The starting design was an antibody Fv modelled against a largely helical surface of chorismate mutase from Methanobacteriaceae, with both its heavy chain (HC) and light chain (LC) in contact.

Target sequence: MEHQSLNKERFKDLENSKKILEDSRREIDQIDSELIDLIQKRTSLAKDIVMAKIALDMDIYDESREKLIYEKIIKIANDKDLNENIRNSIIEIVNILTSLSKSEQKKIIDKNL

Starting design: VH: QVQLQQSGPRLVRPSQTLSLTCAISGDSVSSSVSVWSWIRQSPSRGLEWLGRTSYEYKWENEYAVSVKSRITVNPDTSRNQFTLQLNSVTPEDTALYYCARSNNGLGSSLFDYWGQGTLVTVSS VL: QSALTQPASVSGSPGQSITISCTGTSSDVRNLDSLTWYQQHPDKAPKVLLYYADLRASGVSSRFSGSKSGNTASLTISGLQAEDQADYHCSSSARGDTWVFGGGTKLTVL

Structure prediction before any mutation:
């Protein structure tokens, strides 16, 4: 009786643990697909941004816009009560995305010179 | 986690070339989000940015006007380091030399990691 | 001539507040939106205090605060402590993807 009960509990816990893991991985895969789509969409704006800046005789470098981005991220993090590790990770991600956009804008300018 | 370790001679004779190396750990010299600079410090001029190298979609360099005719900053991806070469030095180039990292995105004027500094004396 | 001008020295007594100014003297550094403040103790590399004029770096005490108006930025240290005795530098990006530093300010705690 005890041996069968213990085996059933361990097997049931193991099967439930496998299902939770598999379901979590599927959800992460969907989230990652959505993230990639959003990153592509954000990066594709580099062309419109640089063409507009050229028409307006503006420098690609815009420190006021960069500070606004920082302030928005901090406000969102505070509003959501994100811990320091998550907030710092989001700042690094946005830094990478901003750097990517600047690089694409520079590439477009260089090709048209 | 990012660490910058400097090396190079501490005494250079006038008219020769000053050469320093900055080895990087915890990041890549070819990271598209990092900018690698040389900065020097002297009692008469304080901190002075000299130049930088960075990789975006291609390698780019920029140099301070005051040294532009004499300076080269080169990346070395195989050793994960970057170098300073300053030609035709005079005693006025005597200074404490630092390498430093900044971002290519947000906070582009923020030097967040610095090497330990190398005091270079230019004297005969 | 530096494109950023700082007083050569300032002093204060423990518990007081002091302010160090950084003024842009060239059109290349107007507005000071990228203004960064560094603290440097003897024989040490500079350490970031504030960036974008008023945003505190991680781990920096709230006794350090920043502001700007026009082409002048200010670093304020409240509740001055002996450990605040150091050199303070401002820096800014400039046109052409370059950087400039102020001449530095030596803070003495009396």
């Amino acid at each position: 009786m005890e041996h069968q009960s213990l085996n059933k509990e361990r097997f049931k816990d193991l099967e439930n643990s496998k299902k939770i893991l598999e379901d979590s991985r599927r959800e992460i895969d969907q989230i990652d697909s959505e993230l990639i789509d959003l990153i592509q969409k954000r990066t594709s704006l580099a062309k419109d941004i640089v063409m507009a800046k050229i028409a307006l005789d503006m420098d690609i470098y815009d420190e006021s816009r960069e500070k606004l981005i920082y302030e928005k991220i901090i406000k969102i993090a505070n509003d959501k009560d994100l811990n320091e590790n998550i907030r710092n990770s989001i700042i690094e991600i946005v830094n990478i995305l901003t750097s990517l956009s600047k690089s694409e804008q520079k590439k477009i300018i260089d090709k048209n010179l | 986690q990012v660490q910058l370790q400097q090396s190079g001679p501490r005494l250079v004779r006038p008219s020769q070339t000053l050469s320093l190396t900055c080895a990087i750990s915890g990041d890549s010299v070819s990271s598209s989000v990092s900018v690698w600079s040389w900065i020097r410090q002297s009692p008469s001029r304080g901190l002075e940015w000299l130049g930088r190298t960075s990789y975006e979609y291609k390698w780019e360099n920029e140099y301070a006007v005051s040294v532009k005719s004499r300076i080269t900053v080169n990346p070395d991806t195989s050793r994960n380091q970057f170098t300073l070469q300053l030609n035709s030095v005079t005693p006025e180039d005597t200074a404490l030399y630092y390498c430093a990292r900044s971002n290519n995105g947000l906070g582009s004027s923020l030097f967040d990691y610095w090497g330990q500094g190398t005091l270079v004396t230019v004297s005969s | 001539q530096s494109a950023l001008t700082q007083p050569a020295s300032v002093s204060g007594s423990p518990g007081q507040s002091i302010t160090i100014s950084c003024t842009g003297t060239s059109s290349d550094v107007r507005n000071l939106d990228s203004l960064t403040w560094y603290q440097q103790h003897p024989d040490k590399a500079p350490k970031v205090l504030l960036y974008y004029a008023d945003l505190r770096a991680s781990g920096v005490s709230s006794r350090f605060s920043g502001s700007k108006s026009g082409n002048t930025a200010s670093l304020t240290i409240s509740g001055l402590q002996a450990e605040d005795q150091a050199d303070y530098h401002c820096s800014s990006s400039a046109r052409g993807d370059t950087w400039v530093f102020g001449g530095g300010t030596k803070l003495t705690v009396l």

Residues are numbered sequentially along each chain, and those without an HC or LC label belong to the target. CDR-H3 set HC L106 against E66, I69, Y70 and V94, CDR-H2 met the charged patch of K106, K107 and D110, and the LC lay along E63 to Y70. All structures and binding effects were computed rather than measured, and may be mistaken. Each step mutated the incumbent, the best design so far, and was compared with it.

The first step was HC N103->L/L106->F. The asparagine had hydrogen-bonded to N95, as had the backbone of the leucine. The variant ranked lower than the start. It could not be placed reliably on the target, so contacts offered no explanation.

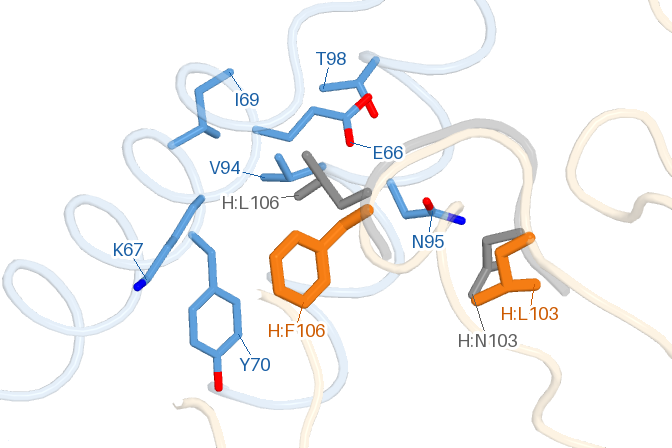
HC N103->L/L106->F near target I69, Y70, V94 and N95, with old side chains in gray, new ones in orange and target residues in blue. Here and below, any dashes link polar atoms that lie close in one sampled model; the description keeps to bonds found in a majority of the models.

LC Y52->Q replaced a CDR-L2 tyrosine that lay against E66 and K67 and hydrogen-bonded to both. The ranking was essentially unchanged, and the start remained the incumbent. Glutamine kept the backbone bond to K67 and rested on K67 and Y70. New hydrogen bonds elsewhere, to E63, S64 and E66, may have offset its lost contact with E66.

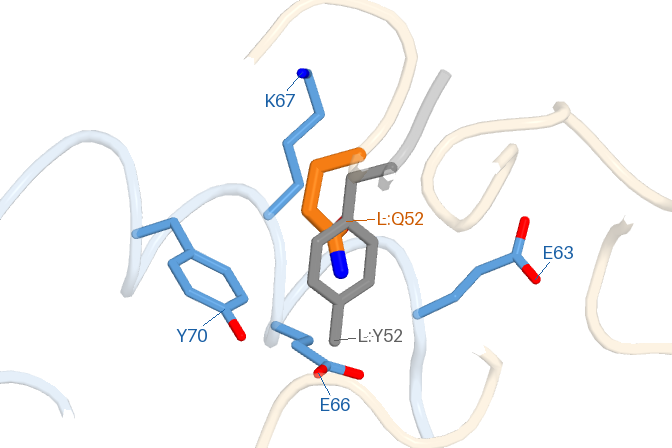
LC Y52->Q beside target E63, E66, K67 and Y70.

In CDR-L3, LC S93->G removed a hydroxyl that had hydrogen-bonded to E63. The mutation was predicted to stabilize the complex and was carried forward. Glycine hardly reached E63, but LC R30 formed a salt bridge with it and HC N104 bonded to S99, although HC E60 lost its bridge to K106. The benefit probably came from neighbouring residues settling differently.

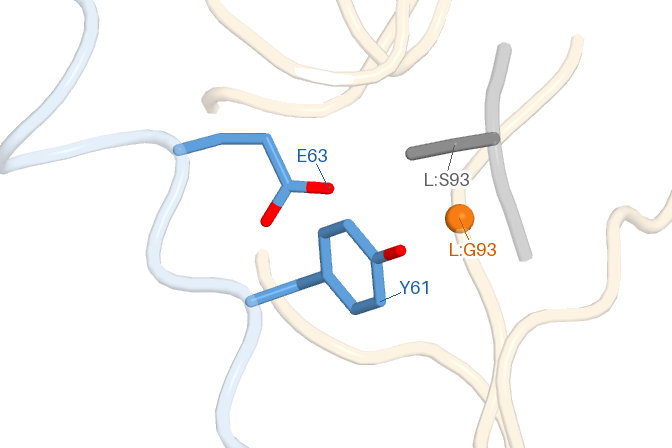
LC S93->G beside target Y61 and E63.

HC Y57->L/L106->F altered two loops. The CDR-H2 tyrosine had lain on K106 and K107 and bonded to D110, while the leucine touched E66, I69, V94 and N95. The result was a far poorer predicted binder, with no dependable pose. Leucine cannot replace the tyrosine's hydrogen bond, but neither mutation could be blamed separately.

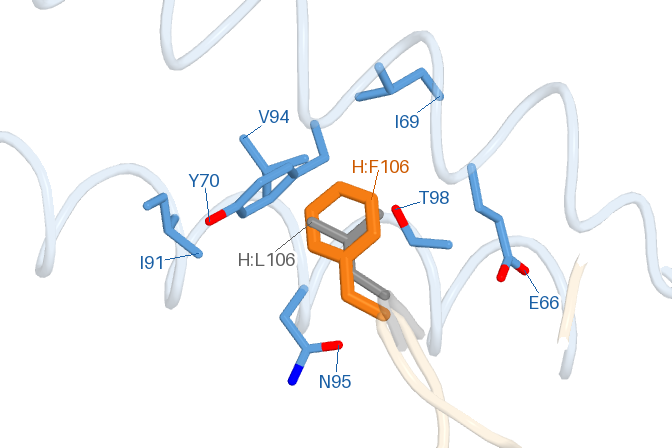
HC L106->F among target E66, I69, Y70, V94 and N95.

HC S108->G removed a CDR-H3 side chain that rested on Y61 and hydrogen-bonded to E66. This was expected to hurt binding. Glycine made no persistent target contact, and HC N104 lost its bond to Y61. Despite gains elsewhere, the small polar serine appeared useful for holding the loop against the target.

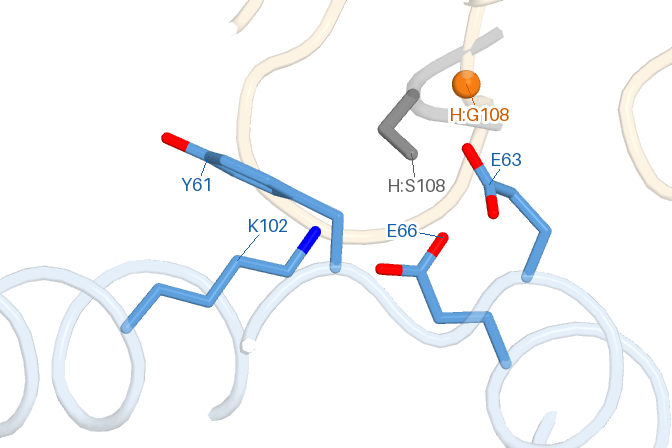
HC S108->G near target Y61, E63, E66 and K102.

LC G93->P replaced the glycine that only grazed E63. The variant was inferior by the score. Proline packed against Y61 and E63, but the bond from HC N104 to Y61 again disappeared. Its rigid ring may have constrained the loop in a way that added contact could not repay.

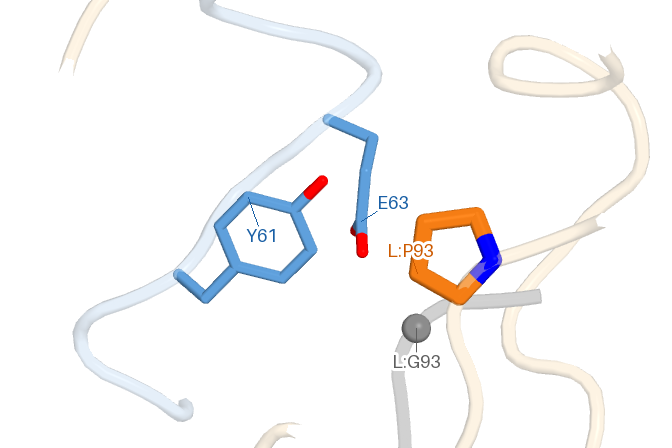
LC G93->P beside target Y61 and E63.

LC S34->G/G93->R changed the same glycine together with a CDR-L1 serine that lay against E63. The pair ranked higher and became the incumbent. LC G34 scarcely met E63, while LC R93 and HC N104 both packed against Y61. LC R30 exchanged its E63 salt bridge for a bond to the D57 backbone, and LC D33 lost its bond to S64. Better coverage of the Y61 ring was a plausible cause, though the two mutations were not separated.

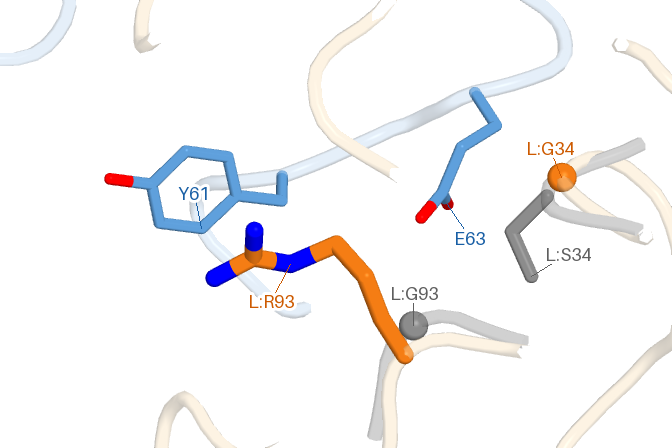
LC S34->G/G93->R beside target Y61 and E63.

HC L106->F/S108->Q enlarged the leucine lying on E66 and I69 and the serine engaging Y61 and E66. Together they were predicted to destabilize the complex. Phenylalanine spread onto Y70, V94 and N95, while glutamine kept the serine's side-chain contacts but lacked its backbone bond to E66. HC N104 no longer packed against Y61, suggesting that the added bulk displaced the loop.

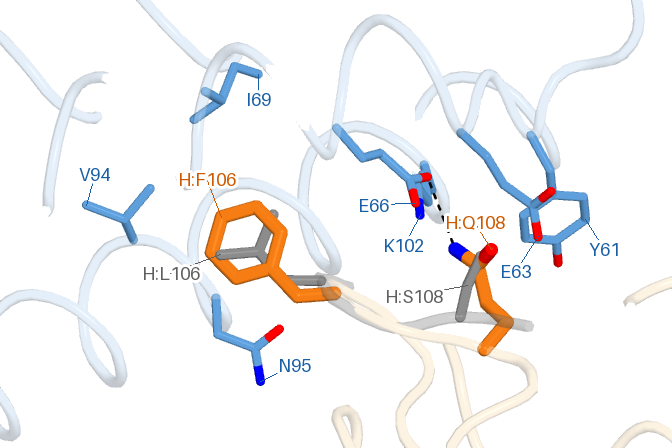
HC L106->F/S108->Q among target Y61, E66, I69, V94 and N95.

HC S32->R/R52->D changed a CDR-H1 serine whose backbone bonded to S99 and a CDR-H2 arginine close to the like-charged K106. This variant ranked below the incumbent. HC R32 kept the backbone bond, HC D52 found no lasting partner, and HC N104 lost its bond to Y61. Reversing the charge thus created no salt bridge, and the local contacts did not explain the decline.

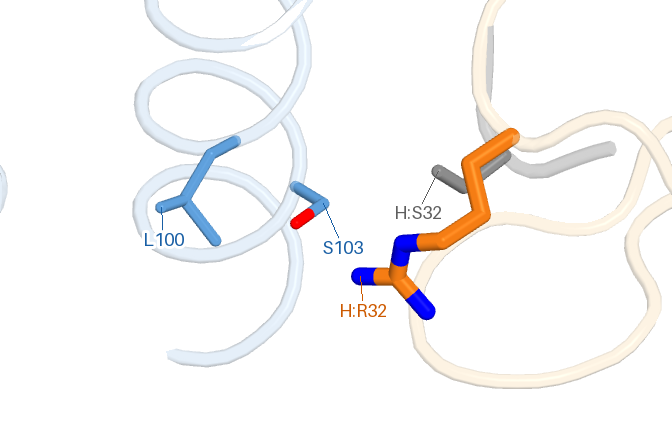
HC S32->R near target L100 and S103.

HC G105->N added a side chain to a CDR-H3 glycine whose backbone bonded to K102. By the score it was greatly inferior. Asparagine touched N95, T98 and S99 and bonded to the N95 backbone, but the K102 bond vanished and HC N104 lost its hold on Y61. The loop may have needed the small size or backbone freedom of glycine.

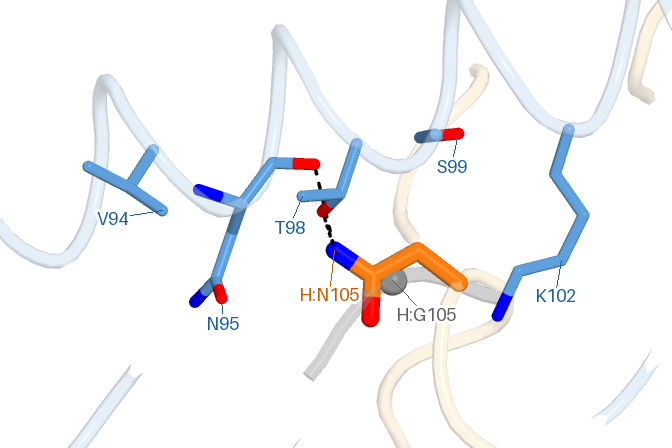
HC G105->N among target N95, T98, S99 and K102.

HC L106->V shortened the leucine that contacted E66 and I69. A poorer predicted binder resulted. Valine lay on I69 and Y70 and made backbone bonds to N95 and T98, but it left E66, and HC S32 and HC N104 lost their bonds to S99. A shorter side chain, branched nearer the backbone, probably seated the loop differently.

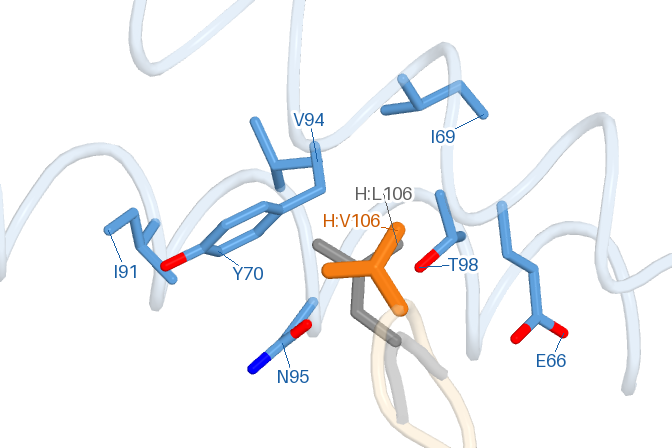
HC L106->V among target E66, I69, Y70, N95 and T98.

HC G107->F replaced the adjacent glycine, which had made only a backbone bond to E66. The mutation was expected to help binding and was retained. Phenylalanine preserved that bond and packed against Y70 and I91, with no contacts lost elsewhere. Its ring apparently covered available hydrophobic surface without disturbing the loop.

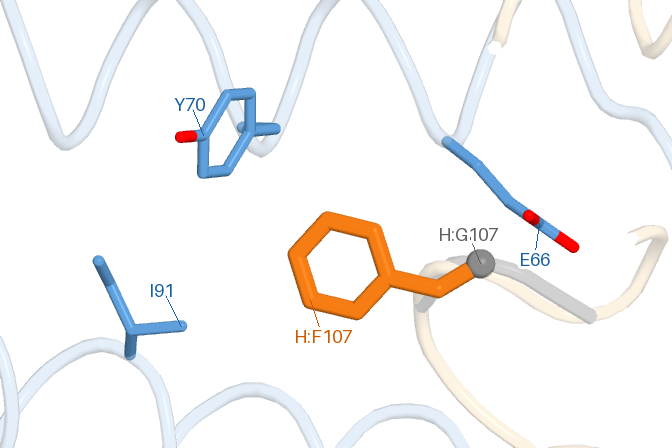
HC G107->F beside target E66, Y70 and I91.

HC F107->M/LC L55->Y exchanged that ring on Y70 and I91, along with a CDR-L2 leucine resting on K67 and Y70. The combination ranked lower. Tyrosine kept the leucine's contacts and added a bond to E71, whereas methionine left Y70 and I91 and merely brushed E66. HC N103 also lost its bond to N95. Lost aromatic packing was a likely cause, although the tyrosine could have contributed.

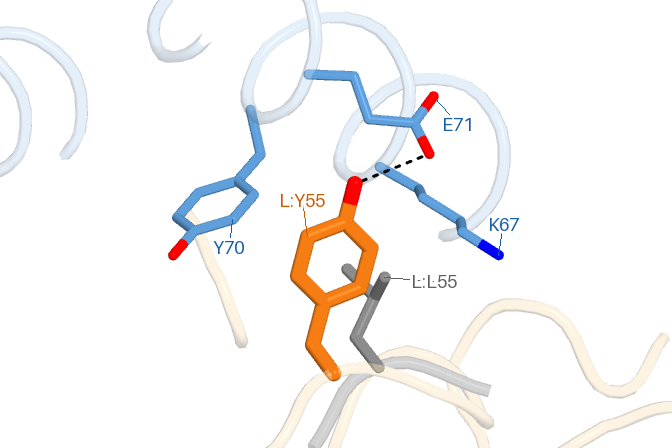
LC L55->Y beside target K67, Y70 and E71.

HC G105->R put a long, charged residue in place of the glycine bonded to K102. It was predicted to destabilize the complex severely. Arginine formed a salt bridge with E92 and touched N95, but HC residues 104 and 105 lost their backbone bonds to K102, as did HC F107 to E66. As with asparagine, a side chain here seemed to disrupt the surrounding loop.

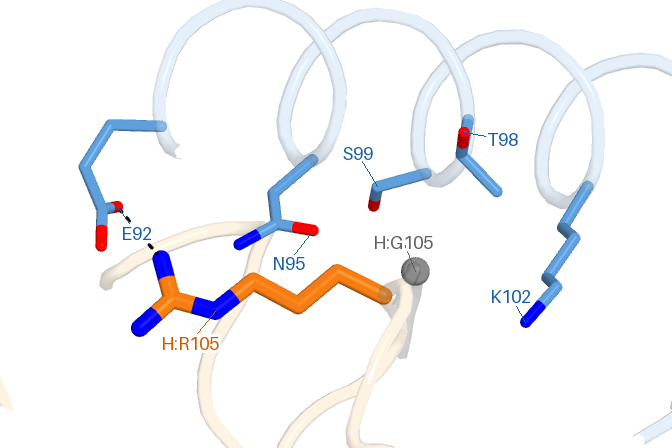
HC G105->R near target E92, N95 and K102.

HC L106->F/S109->V changed the leucine, then lying on E66, I69 and N95, and a CDR-H3 serine in marginal contact with E63. The variant ranked far lower. Phenylalanine met E66 and Y70 but not I69, and valine remained peripheral. HC N104 lost its bonds to Y61 and K102, and the HC F107 backbone switched from E66 to N95, suggesting a loop shift that either mutation could have caused.

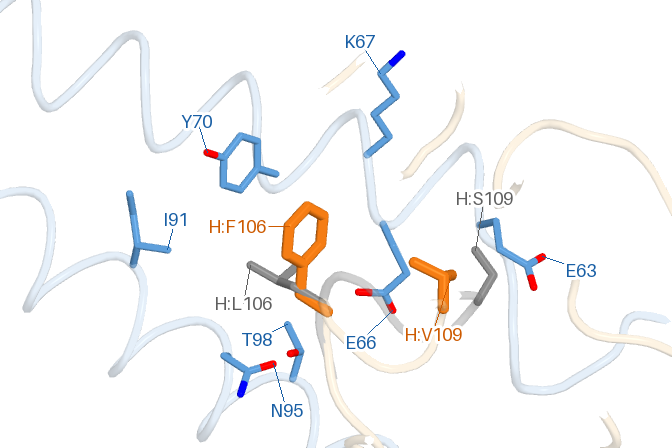
HC L106->F/S109->V among target E63, E66, Y70 and N95.

The best design overall carried HC G107->F and LC S34->G/S93->R, and was far superior to the start by the score, with a confidently modelled interface.

Final design: VH: QVQLQQSGPRLVRPSQTLSLTCAISGDSVSSSVSVWSWIRQSPSRGLEWLGRTSYEYKWENEYAVSVKSRITVNPDTSRNQFTLQLNSVTPEDTALYYCARSNNGLFSSLFDYWGQGTLVTVSS VL: QSALTQPASVSGSPGQSITISCTGTSSDVRNLDGLTWYQQHPDKAPKVLLYYADLRASGVSSRFSGSKSGNTASLTISGLQAEDQADYHCSSRARGDTWVFGGGTKLTVL

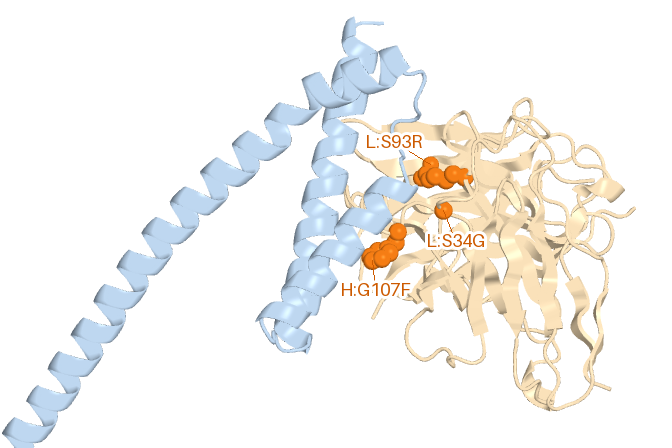
The final complex, with the target in pale blue, the binder in pale orange and side chains that differ from the start as orange spheres.

Against this target, the predictions favored an interface centred on CDR-H3, with glycine at HC 105, leucine at HC 106 against E66 and I69, phenylalanine at HC 107 over Y70 and I91, and a small hydrogen-bonding serine at HC 108. They also favored covering Y61 with HC N104 and LC R93, the latter tested only alongside LC G34. Around this centre, HC Y57 lay on K106 and K107, and salt bridges joined HC E56 to K106, HC K58 to D110 and LC D54 to K67, although none of these residues was varied alone. LC 52 accepted either tyrosine or glutamine.

The predictions disfavored side chains at HC 105, valine at HC 106, glycine at HC 108 and proline at LC 93, as well as every combination containing phenylalanine at HC 106. Added contacts were generally not expected to improve binding when they cost CDR-H3 its hydrogen bonds to Y61, E66 or K102.